User: A tryptophan lies among the hydrophobic side chains at this site on the RmlC-like cupin from Annulohypoxylon, and an antibody Fv is modelled against it.

The target: MAAKQLMTPPDIPVNLVRAKAGETFMLGTVQIRVMEDGSNTHDRLGTAEFIVPPNTDGPPKHWHEMHDETFLVLSGRMRFFIKDGGIVDCTEGDYVTVPVRSVHTWGTLDEGCKFPNTFTPAYYINYFKLLSQLSEAGKPMDKEINAKAMTYFATIGVD

The starting Fv: VH: EVQLVESGGGLVQPKGSLKLSCAASGFTFSKYNMNWVRQAPGKGLEWVARISKPRYEIATYYADSVKDRFTISRDDSQSMLYLQMNNLKTEDTAMYYCVRNGYPAGGFGYGGGGYYWGQGTLVTVSA VL: DIQMTQSTSSLSASLGDRVTISCRASQDVYNYLNWYQQKPDGTVKVLIYYASKLESGVPSRFSGSGSGTDYSLTISNLEQEDIATYFCQQLWGRPWTFGGGTKLEIK

Computed backbone of the complex, before any changes:
Amino acid sequence: MAAKQLMTPPDIPVNLVRAKAGETFMLGTVQIRVMEDGSNTHDRLGTAEFIVPPNTDGPPKHWHEMHDETFLVLSGRMRFFIKDGGIVDCTEGDYVTVPVRSVHTWGTLDEGCKFPNTFTPAYYINYFKLLSQLSEAGKPMDKEINAKAMTYFATIGVD
Amino acid sequence: EVQLVESGGGLVQPKGSLKLSCAASGFTFSKYNMNWVRQAPGKGLEWVARISKPRYEIATYYADSVKDRFTISRDDSQSMLYLQMNNLKTEDTAMYYCVRNGYPAGGFGYGGGGYYWGQGTLVTVSA
Amino acid sequence: DIQMTQSTSSLSASLGDRVTISCRASQDVYNYLNWYQQKPDGTVKVLIYYASKLESGVPSRFSGSGSGTDYSLTISNLEQEDIATYFCQQLWGRPWTFGGGTKLEIK
Repeated sequence: MAAKQLMTPPDIPVNLVRAKAGETFMLGTVQIRVMEDGSNTHDRLGTAEFIVPPNTDGPPKHWHEMHDETFLVLSGRMRFFIKDGGIVDCTEGDYVTVPVRSVHTWGTLDEGCKFPNTFTPAYYINYFKLLSQLSEAGKPMDKEINAKAMTYFATIGVD
Repeated sequence: EVQLVESGGGLVQPKGSLKLSCAASGFTFSKYNMNWVRQAPGKGLEWVARISKPRYEIATYYADSVKDRFTISRDDSQSMLYLQMNNLKTEDTAMYYCVRNGYPAGGFGYGGGGYYWGQGTLVTVSA
Repeated sequence: DIQMTQSTSSLSASLGDRVTISCRASQDVYNYLNWYQQKPDGTVKVLIYYASKLESGVPSRFSGSGSGTDYSLTISNLEQEDIATYFCQQLWGRPWTFGGGTKLEIK
């Protein structure tokens, strides 16, 4: 009796987000679809899909003190800028892991891209929600406002 | 006020060359990708070429119909865009427009808006 | 290449009418689409960017809608100055192609 109860399968639901479902918002012209905000994972993991048009500058070059993140390119072309002037172009099927404290940024040139961006822990998705809400409220997205938001989310700009 | 003023159009014979210029003012030229778009008489609009801003590296892109014959370039110190057109063909006859891209997206600021077209310069390629 | 189709090449309407101009893409362009107005003298202005956002200085009688592959420009309360040719352009994939245009005439 006791041994059977110790081996009872947990009752934690599997969560499905269908294609095109989930909370969506804009960050400038970048489209973001939240597929897991961390509420189902006790903040251990969060994921949002990004659709990035051509001619997009990503964030300033930076690193994160508190999270790892991953990129899986589903379509298009995404350029990563890494330490020591490294440049890596990523296309469909390419996978990038950015560990805690890894200096990076990204952007697009002549092609847009689509990728899920996964965060461990999930909290960092709230950075994008904050920036989107400030943009929608008519507040300008200037350097000082973004720098304060980055610091609040343990994200440190290089330049 | 944003202004784009094209010049350098004219009459040229087939296999000839012509260089178009676009003088930009009223905005920080070096922060924008720039394009040439053309319209043949009685026809629709056709994208011809794009040149990126120099934030990373300068990249150029061409429509297949003009690749290896046309060269897009920019001089950010003078706020000038250029289109060098070589080995011209009668089908290159068109009004050529200088077109600024909208505000850069993905800097996590406001995106979209701010596309601007010049008045155009006419190129006629005729024997 | 992404093909942009404006199935109506010419359209006639009366002053004060509501007119809708369609644009269809051969694949999803994720709302990265502009609408332009070309006046008879050849001048071109952007009206709508990102499928539905009104460019600064453009009258609110212009609006854009759609998603995926199907997009529309709507002009409400037509005015004489709206006599023009209207083009869509996708901005998702190189080459950044235009629709064939829709010429609007006032009858």

How should I read the trials?

Expert: Structures and effects on binding alike are a prediction model's presumably reasonable guesses, not measurements. Each trial modifies the incumbent, the best design so far. Numbering is sequential along each chain; antibody residues are marked heavy or light, and the rest are the target's.

User: Light Y30 rests against I51 and makes a backbone hydrogen bond to Q31. Does the light Y30->I variant bind more tightly than the starting design?

Expert: No, far less tightly, by prediction. No reliable binding position emerges. A backbone bond needs no particular side chain, so the contacts leave this unexplained.

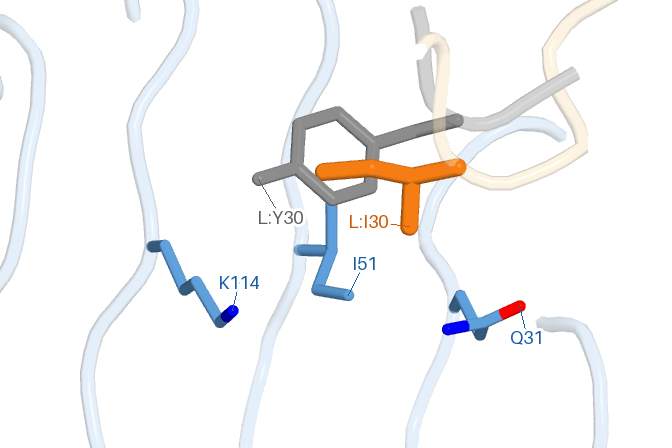
Light Y30->I near Q31, I51 and K114, with the old side chain gray, the new one orange and target residues blue. The close-ups each come from a single predicted structure, whose polar contacts are dashed; the text counts only contacts that most of the models share.

User: Heavy K31, in CDR-H1, has no lasting target contact. Is heavy K31->E likely to make the binder stickier?

Expert: Yes, likely stickier, and this becomes the incumbent. Glutamate makes no lasting contact either. The charge reversal might act at a distance, but the contacts offer no explanation.

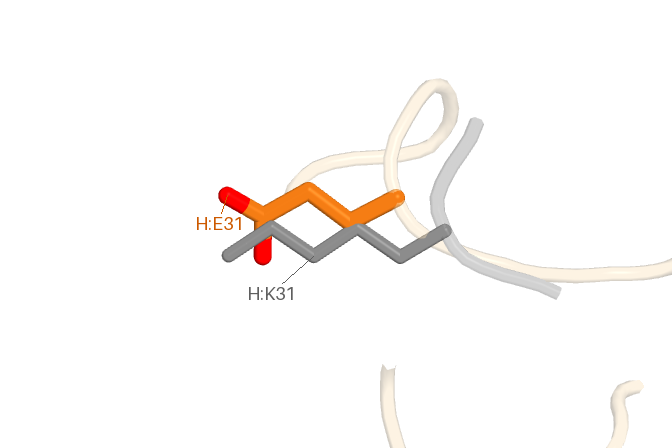
Heavy K31->E, with no target residue close enough to draw.

User: Light Y32 hydrogen-bonds to Q31 and the backbones of T29 and I51, and lies against P53. How's binding affected by light Y32->F?

Expert: Very negatively, in the prediction. The Fv has no dependable placement. Phenylalanine lacks only the hydroxyl, suggesting that this group's hydrogen bonds anchor CDR-L1.

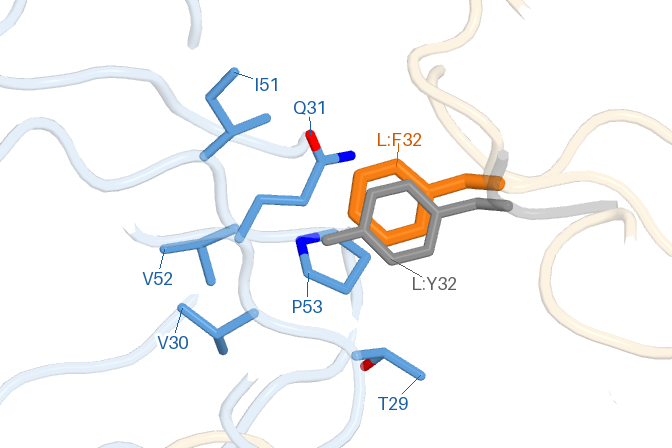
Light Y32->F beside T29, Q31, I51 and P53.

User: Back to light Y30, beside Q31 and I51. What happens to binding if we go with light Y30->R?

Expert: Predicted binding gets much weaker, with no trustworthy arrangement of the complex. A long, positive side chain may suit this spot poorly, though no contacts are available to show why.

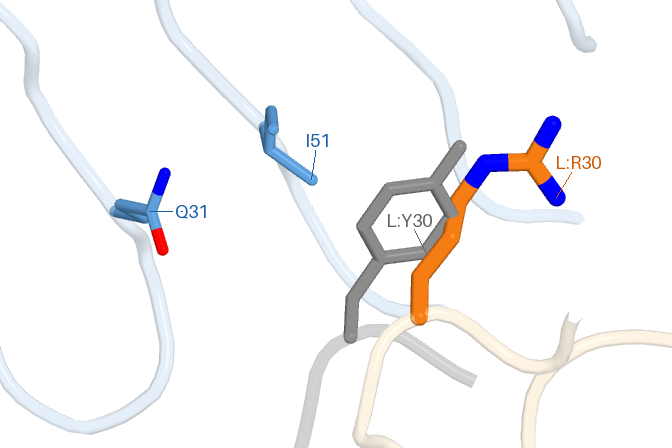
Light Y30->R beside Q31 and I51.

User: Light Y32->V puts a small, branched residue where tyrosine bonds to T29, Q31 and I51. Does this variant bind more tightly than the incumbent?

Expert: No, less tightly in the model. The Fv shifts, valine meets P53 and P54, and light Y30 and light Y50 lose their bonds to Q31. The missing hydroxyl again seems responsible, though why valine fares better than phenylalanine is unclear.

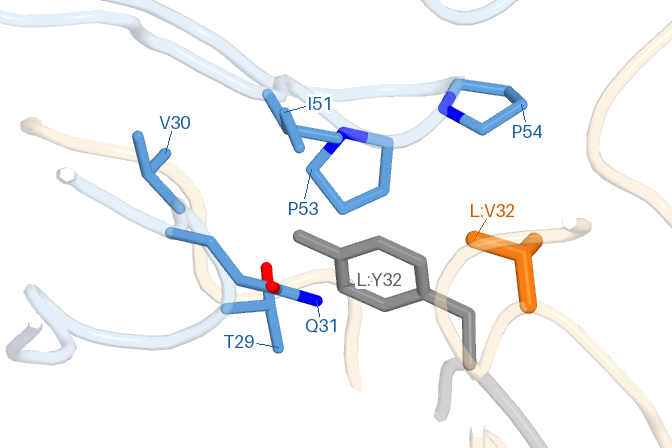
Light Y32->V near T29, Q31, P53 and P54.

User: Heavy Y110 grazes P140, and light Y49, in the framework, leans on G138 and K139. Is heavy Y110->F/light Y49->F likely to make the binder stickier?

Expert: No, likely about unchanged, so the incumbent stays. Heavy F110 nestles against L27, G28, L131 and M141, while light F49 loses steady contact. A gain may offset a loss, or neither may matter much.

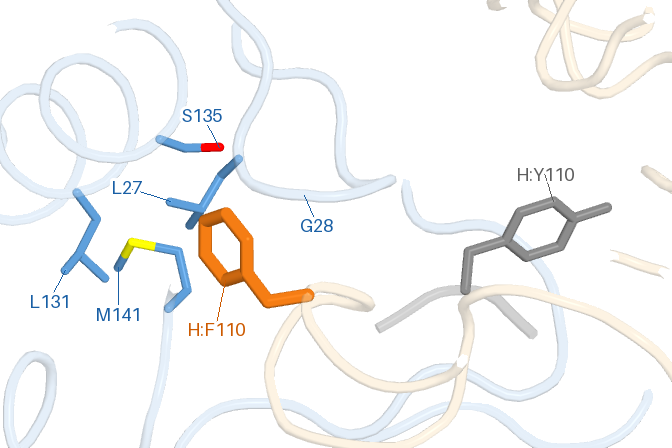
Heavy Y110->F near L27, G28, L131 and M141, with the old binder overlaid on the new pose.

User: Light Y32 still bonds to T29, Q31 and I51, and light Y49 touches G138 and K139. How's binding affected by light Y32->F/light Y49->D?

Expert: Very negatively, as computed, and no convincing complex forms. Light Y32->F alone does the same, so the aspartate provides no evident rescue, and its own effect is unknown.

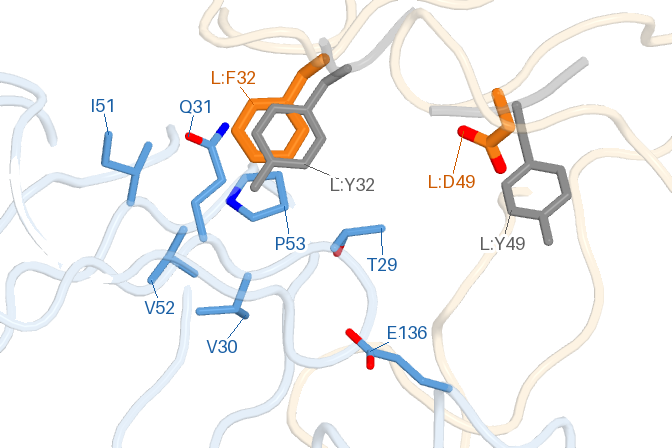
Light Y32->F/light Y49->D with T29, Q31, I51 and E136.

User: Heavy Y56, in CDR-H2, sits against F81. What happens to binding if we go with heavy Y56->M?

Expert: Nothing really; predicted binding is roughly unchanged, and the incumbent stays. Methionine keeps F81 and reaches D57, G107 and L109. A long, flexible, nonpolar side chain can apparently stand in for the ring.

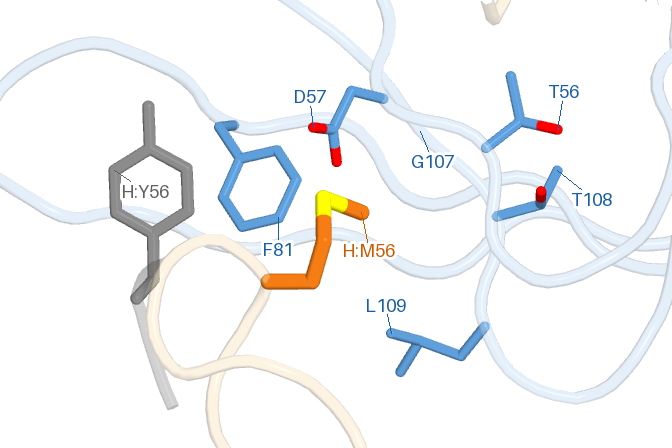
Heavy Y56->M near D57, F81, G107 and L109, with the old binder overlaid on the new pose.

User: Heavy N33 brushes N55, while heavy Y56 covers F81. Does the heavy N33->I/heavy Y56->G variant bind more tightly than the incumbent?

Expert: No, it is predicted to bind far less tightly. The Fv moves, isoleucine presses against N55, and glycine makes no lasting contact. Uncovering F81 or facing polar N55 with a hydrocarbon could each hurt; this trial cannot separate them.

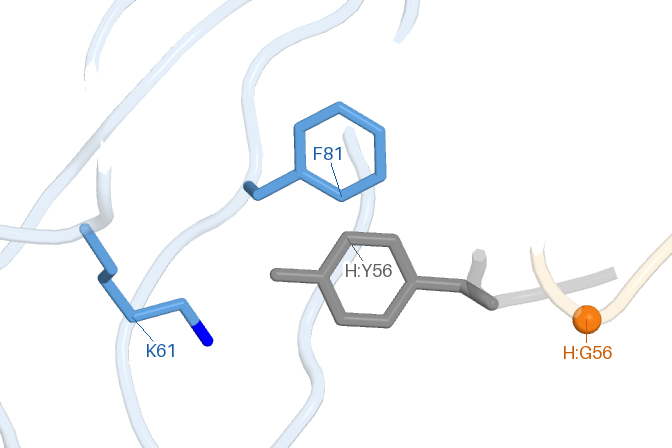
Heavy Y56->G near K61 and F81.

User: Light Y50, in CDR-L2, contacts M26 and hydrogen-bonds to Q31. Is light Y50->N likely to make the binder stickier?

Expert: No, likely less sticky. Asparagine gives up both partners and only skims T29, and light Y49 leaves G138. Those losses alone do not establish the cause.

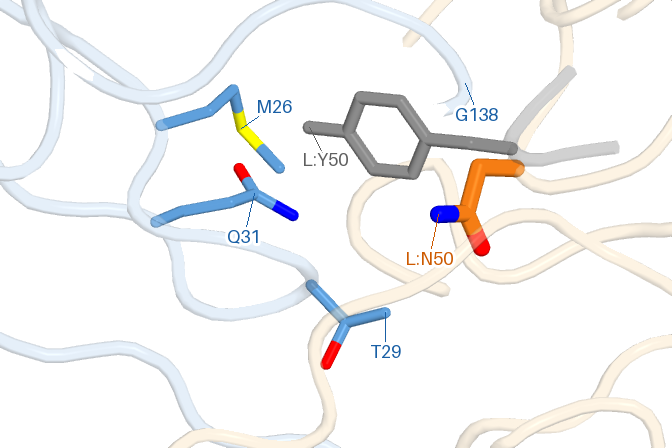
Light Y50->N near M26, T29 and Q31.

User: How's binding affected by heavy Y56->S, replacing the ring that lies on F81?

Expert: Negatively, the model suggests. The Fv shifts, and serine makes only glancing contact with F81 and I87. It is probably too short and polar to cover this surface as tyrosine or methionine does.

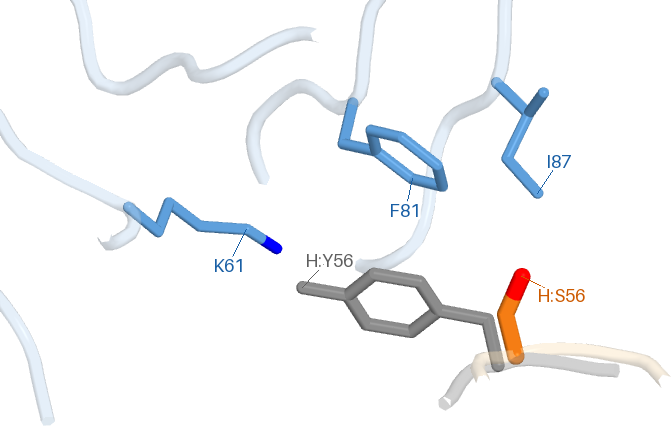
Heavy Y56->S near K61, F81 and I87.

User: Light Y50 still touches M26 and bonds to Q31. What happens to binding if we go with light Y50->D?

Expert: Predicted binding improves, and this substitution joins heavy K31->E in the incumbent. Aspartate only skims T29, but the Fv repositions and heavy R50 gains a hydrogen bond to N55. Similarly sized asparagine loses the same contacts and fares worse, so charge or the repositioning may make the difference.

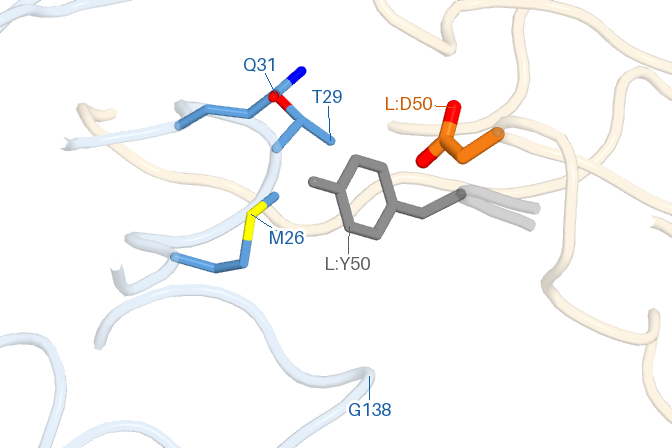
Light Y50->D near M26, T29 and Q31.

User: Heavy R55 forms a salt bridge with D57 and a hydrogen bond to the P59 backbone. Does the heavy R55->Y variant bind more tightly than the incumbent?

Expert: No, far less tightly, by prediction. Tyrosine still lies against D57 but makes neither bond, and heavy R50 loses N55. Despite new backbone bonds from heavy G107, this acidic loop seems to favor arginine's charge and hydrogen-bond donors.

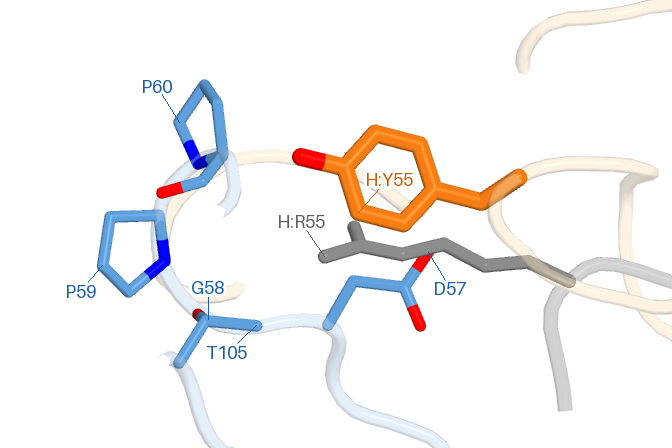
Heavy R55->Y beside D57, G58 and P59.

User: Light Y32 keeps its bonds to T29, Q31 and I51 and touches P53. Is light Y32->L likely to make the binder stickier?

Expert: No, likely much less sticky, and the model cannot place the Fv with confidence. Like phenylalanine and valine, leucine has no hydroxyl, so nonpolar bulk appears insufficient here.

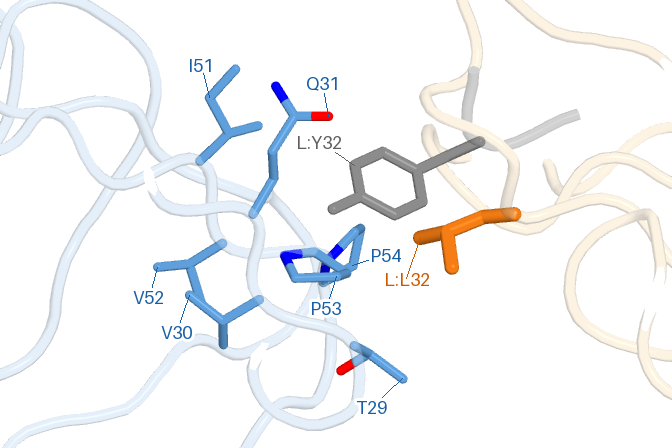
Light Y32->L among T29, Q31, I51 and P53.

User: Heavy Y56 now only grazes F81, and heavy E57 has no lasting contact. How's binding affected by heavy Y56->I/heavy E57->W?

Expert: Very negatively, in the prediction. Isoleucine meets F81 and I87, and tryptophan meets R79, I87 and L109, but heavy F108 loses its backbone bond to D57. The new packing may displace the loops, and tryptophan cannot form the starting design's salt bridge with R79. Neither substitution can be singled out.

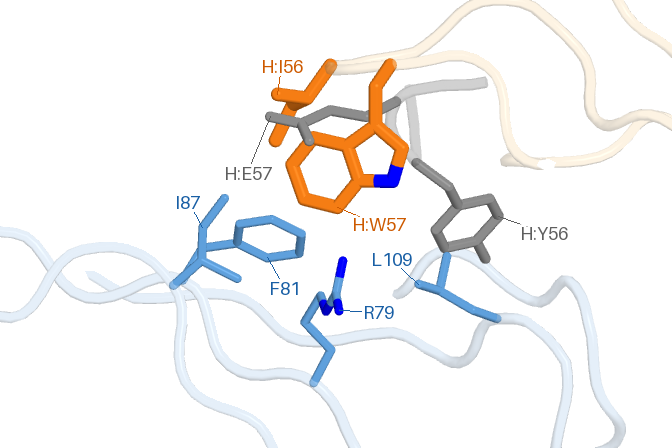
Heavy Y56->I/heavy E57->W near R79, F81, I87 and L109, with the old binder overlaid on the new pose.

User: Heavy G107, in CDR-H3, brushes D57 and G58, while light Y30 contacts Q31 and I51. What happens to binding if we go with heavy G107->R/light Y30->E?

Expert: It is predicted to improve, and both substitutions enter the incumbent. Glutamate keeps tyrosine's contacts and adds a salt bridge with K114, which neither isoleucine nor arginine could offer. Heavy R107 lies against P140 and K143, despite sharing the lysine's charge, and heavy R55 trades its D57 salt bridge for a backbone hydrogen bond. The K114 pairing plausibly helps, but neither substitution is tested alone.

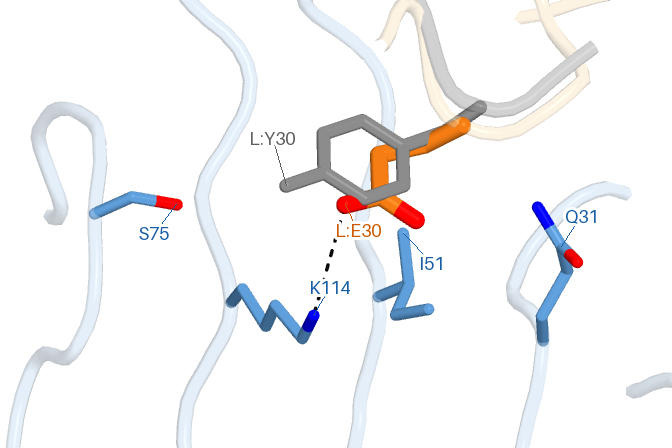
Light Y30->E with Q31, I51 and K114.

User: Heavy Y56 now rests on F81 and T105 and hydrogen-bonds to D159 and the K61 backbone. Does the heavy Y56->D variant bind more tightly than the incumbent?

Expert: No, less tightly, as modelled. Aspartate loses those partners, touches L109 and sits close to the similarly charged D57. Repulsion probably adds to the cost of a short side chain.

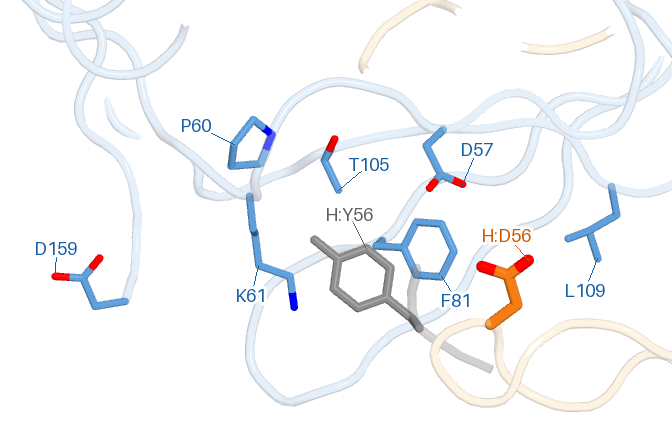
Heavy Y56->D near D57, K61, F81, L109 and D159.

User: Which design comes out best overall?

Expert: The one carrying heavy K31->E/heavy G107->R/light Y30->E/light Y50->D. Its predicted binding is far better than the starting design's, and its interface is confidently modelled.

Its sequence: VH: EVQLVESGGGLVQPKGSLKLSCAASGFTFSEYNMNWVRQAPGKGLEWVARISKPRYEIATYYADSVKDRFTISRDDSQSMLYLQMNNLKTEDTAMYYCVRNGYPAGRFGYGGGGYYWGQGTLVTVSA VL: DIQMTQSTSSLSASLGDRVTISCRASQDVENYLNWYQQKPDGTVKVLIYDASKLESGVPSRFSGSGSGTDYSLTISNLEQEDIATYFCQQLWGRPWTFGGGTKLEIK

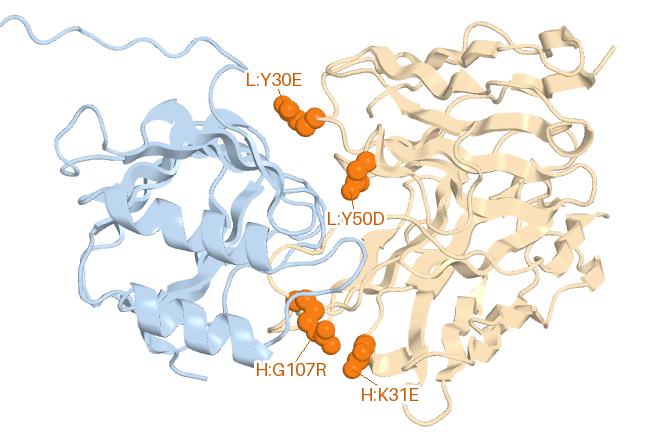
The final complex, with the target pale blue, the binder pale orange and side chains that differ from the start as orange spheres.

User: So what does this target want from a binder?

Expert: The predictions favor tyrosine at light 32, bonding to T29, Q31 and I51, and arginine over tyrosine at heavy 55, beside the D57 loop. Heavy 56 suits tyrosine, or methionine in the one setting tried, against F81. Acidic residues are favored at heavy 31 and light 50, for uncertain reasons, and at light 30 near K114, at least alongside heavy R107.

Other contacts go untested. Heavy F108 fills the hydrophobic patch around the target's tryptophan, W106, with L27, Y127, F128 and L131. Light W92 covers I51 and P53, and light R94 pairs with D110.

The predictions argue against removing the light 32 hydroxyl, against isoleucine or arginine at light 30, against asparagine at light 50, and against short polar residues at heavy 56. Extra hydrophobic contact alone does not reliably improve predicted binding.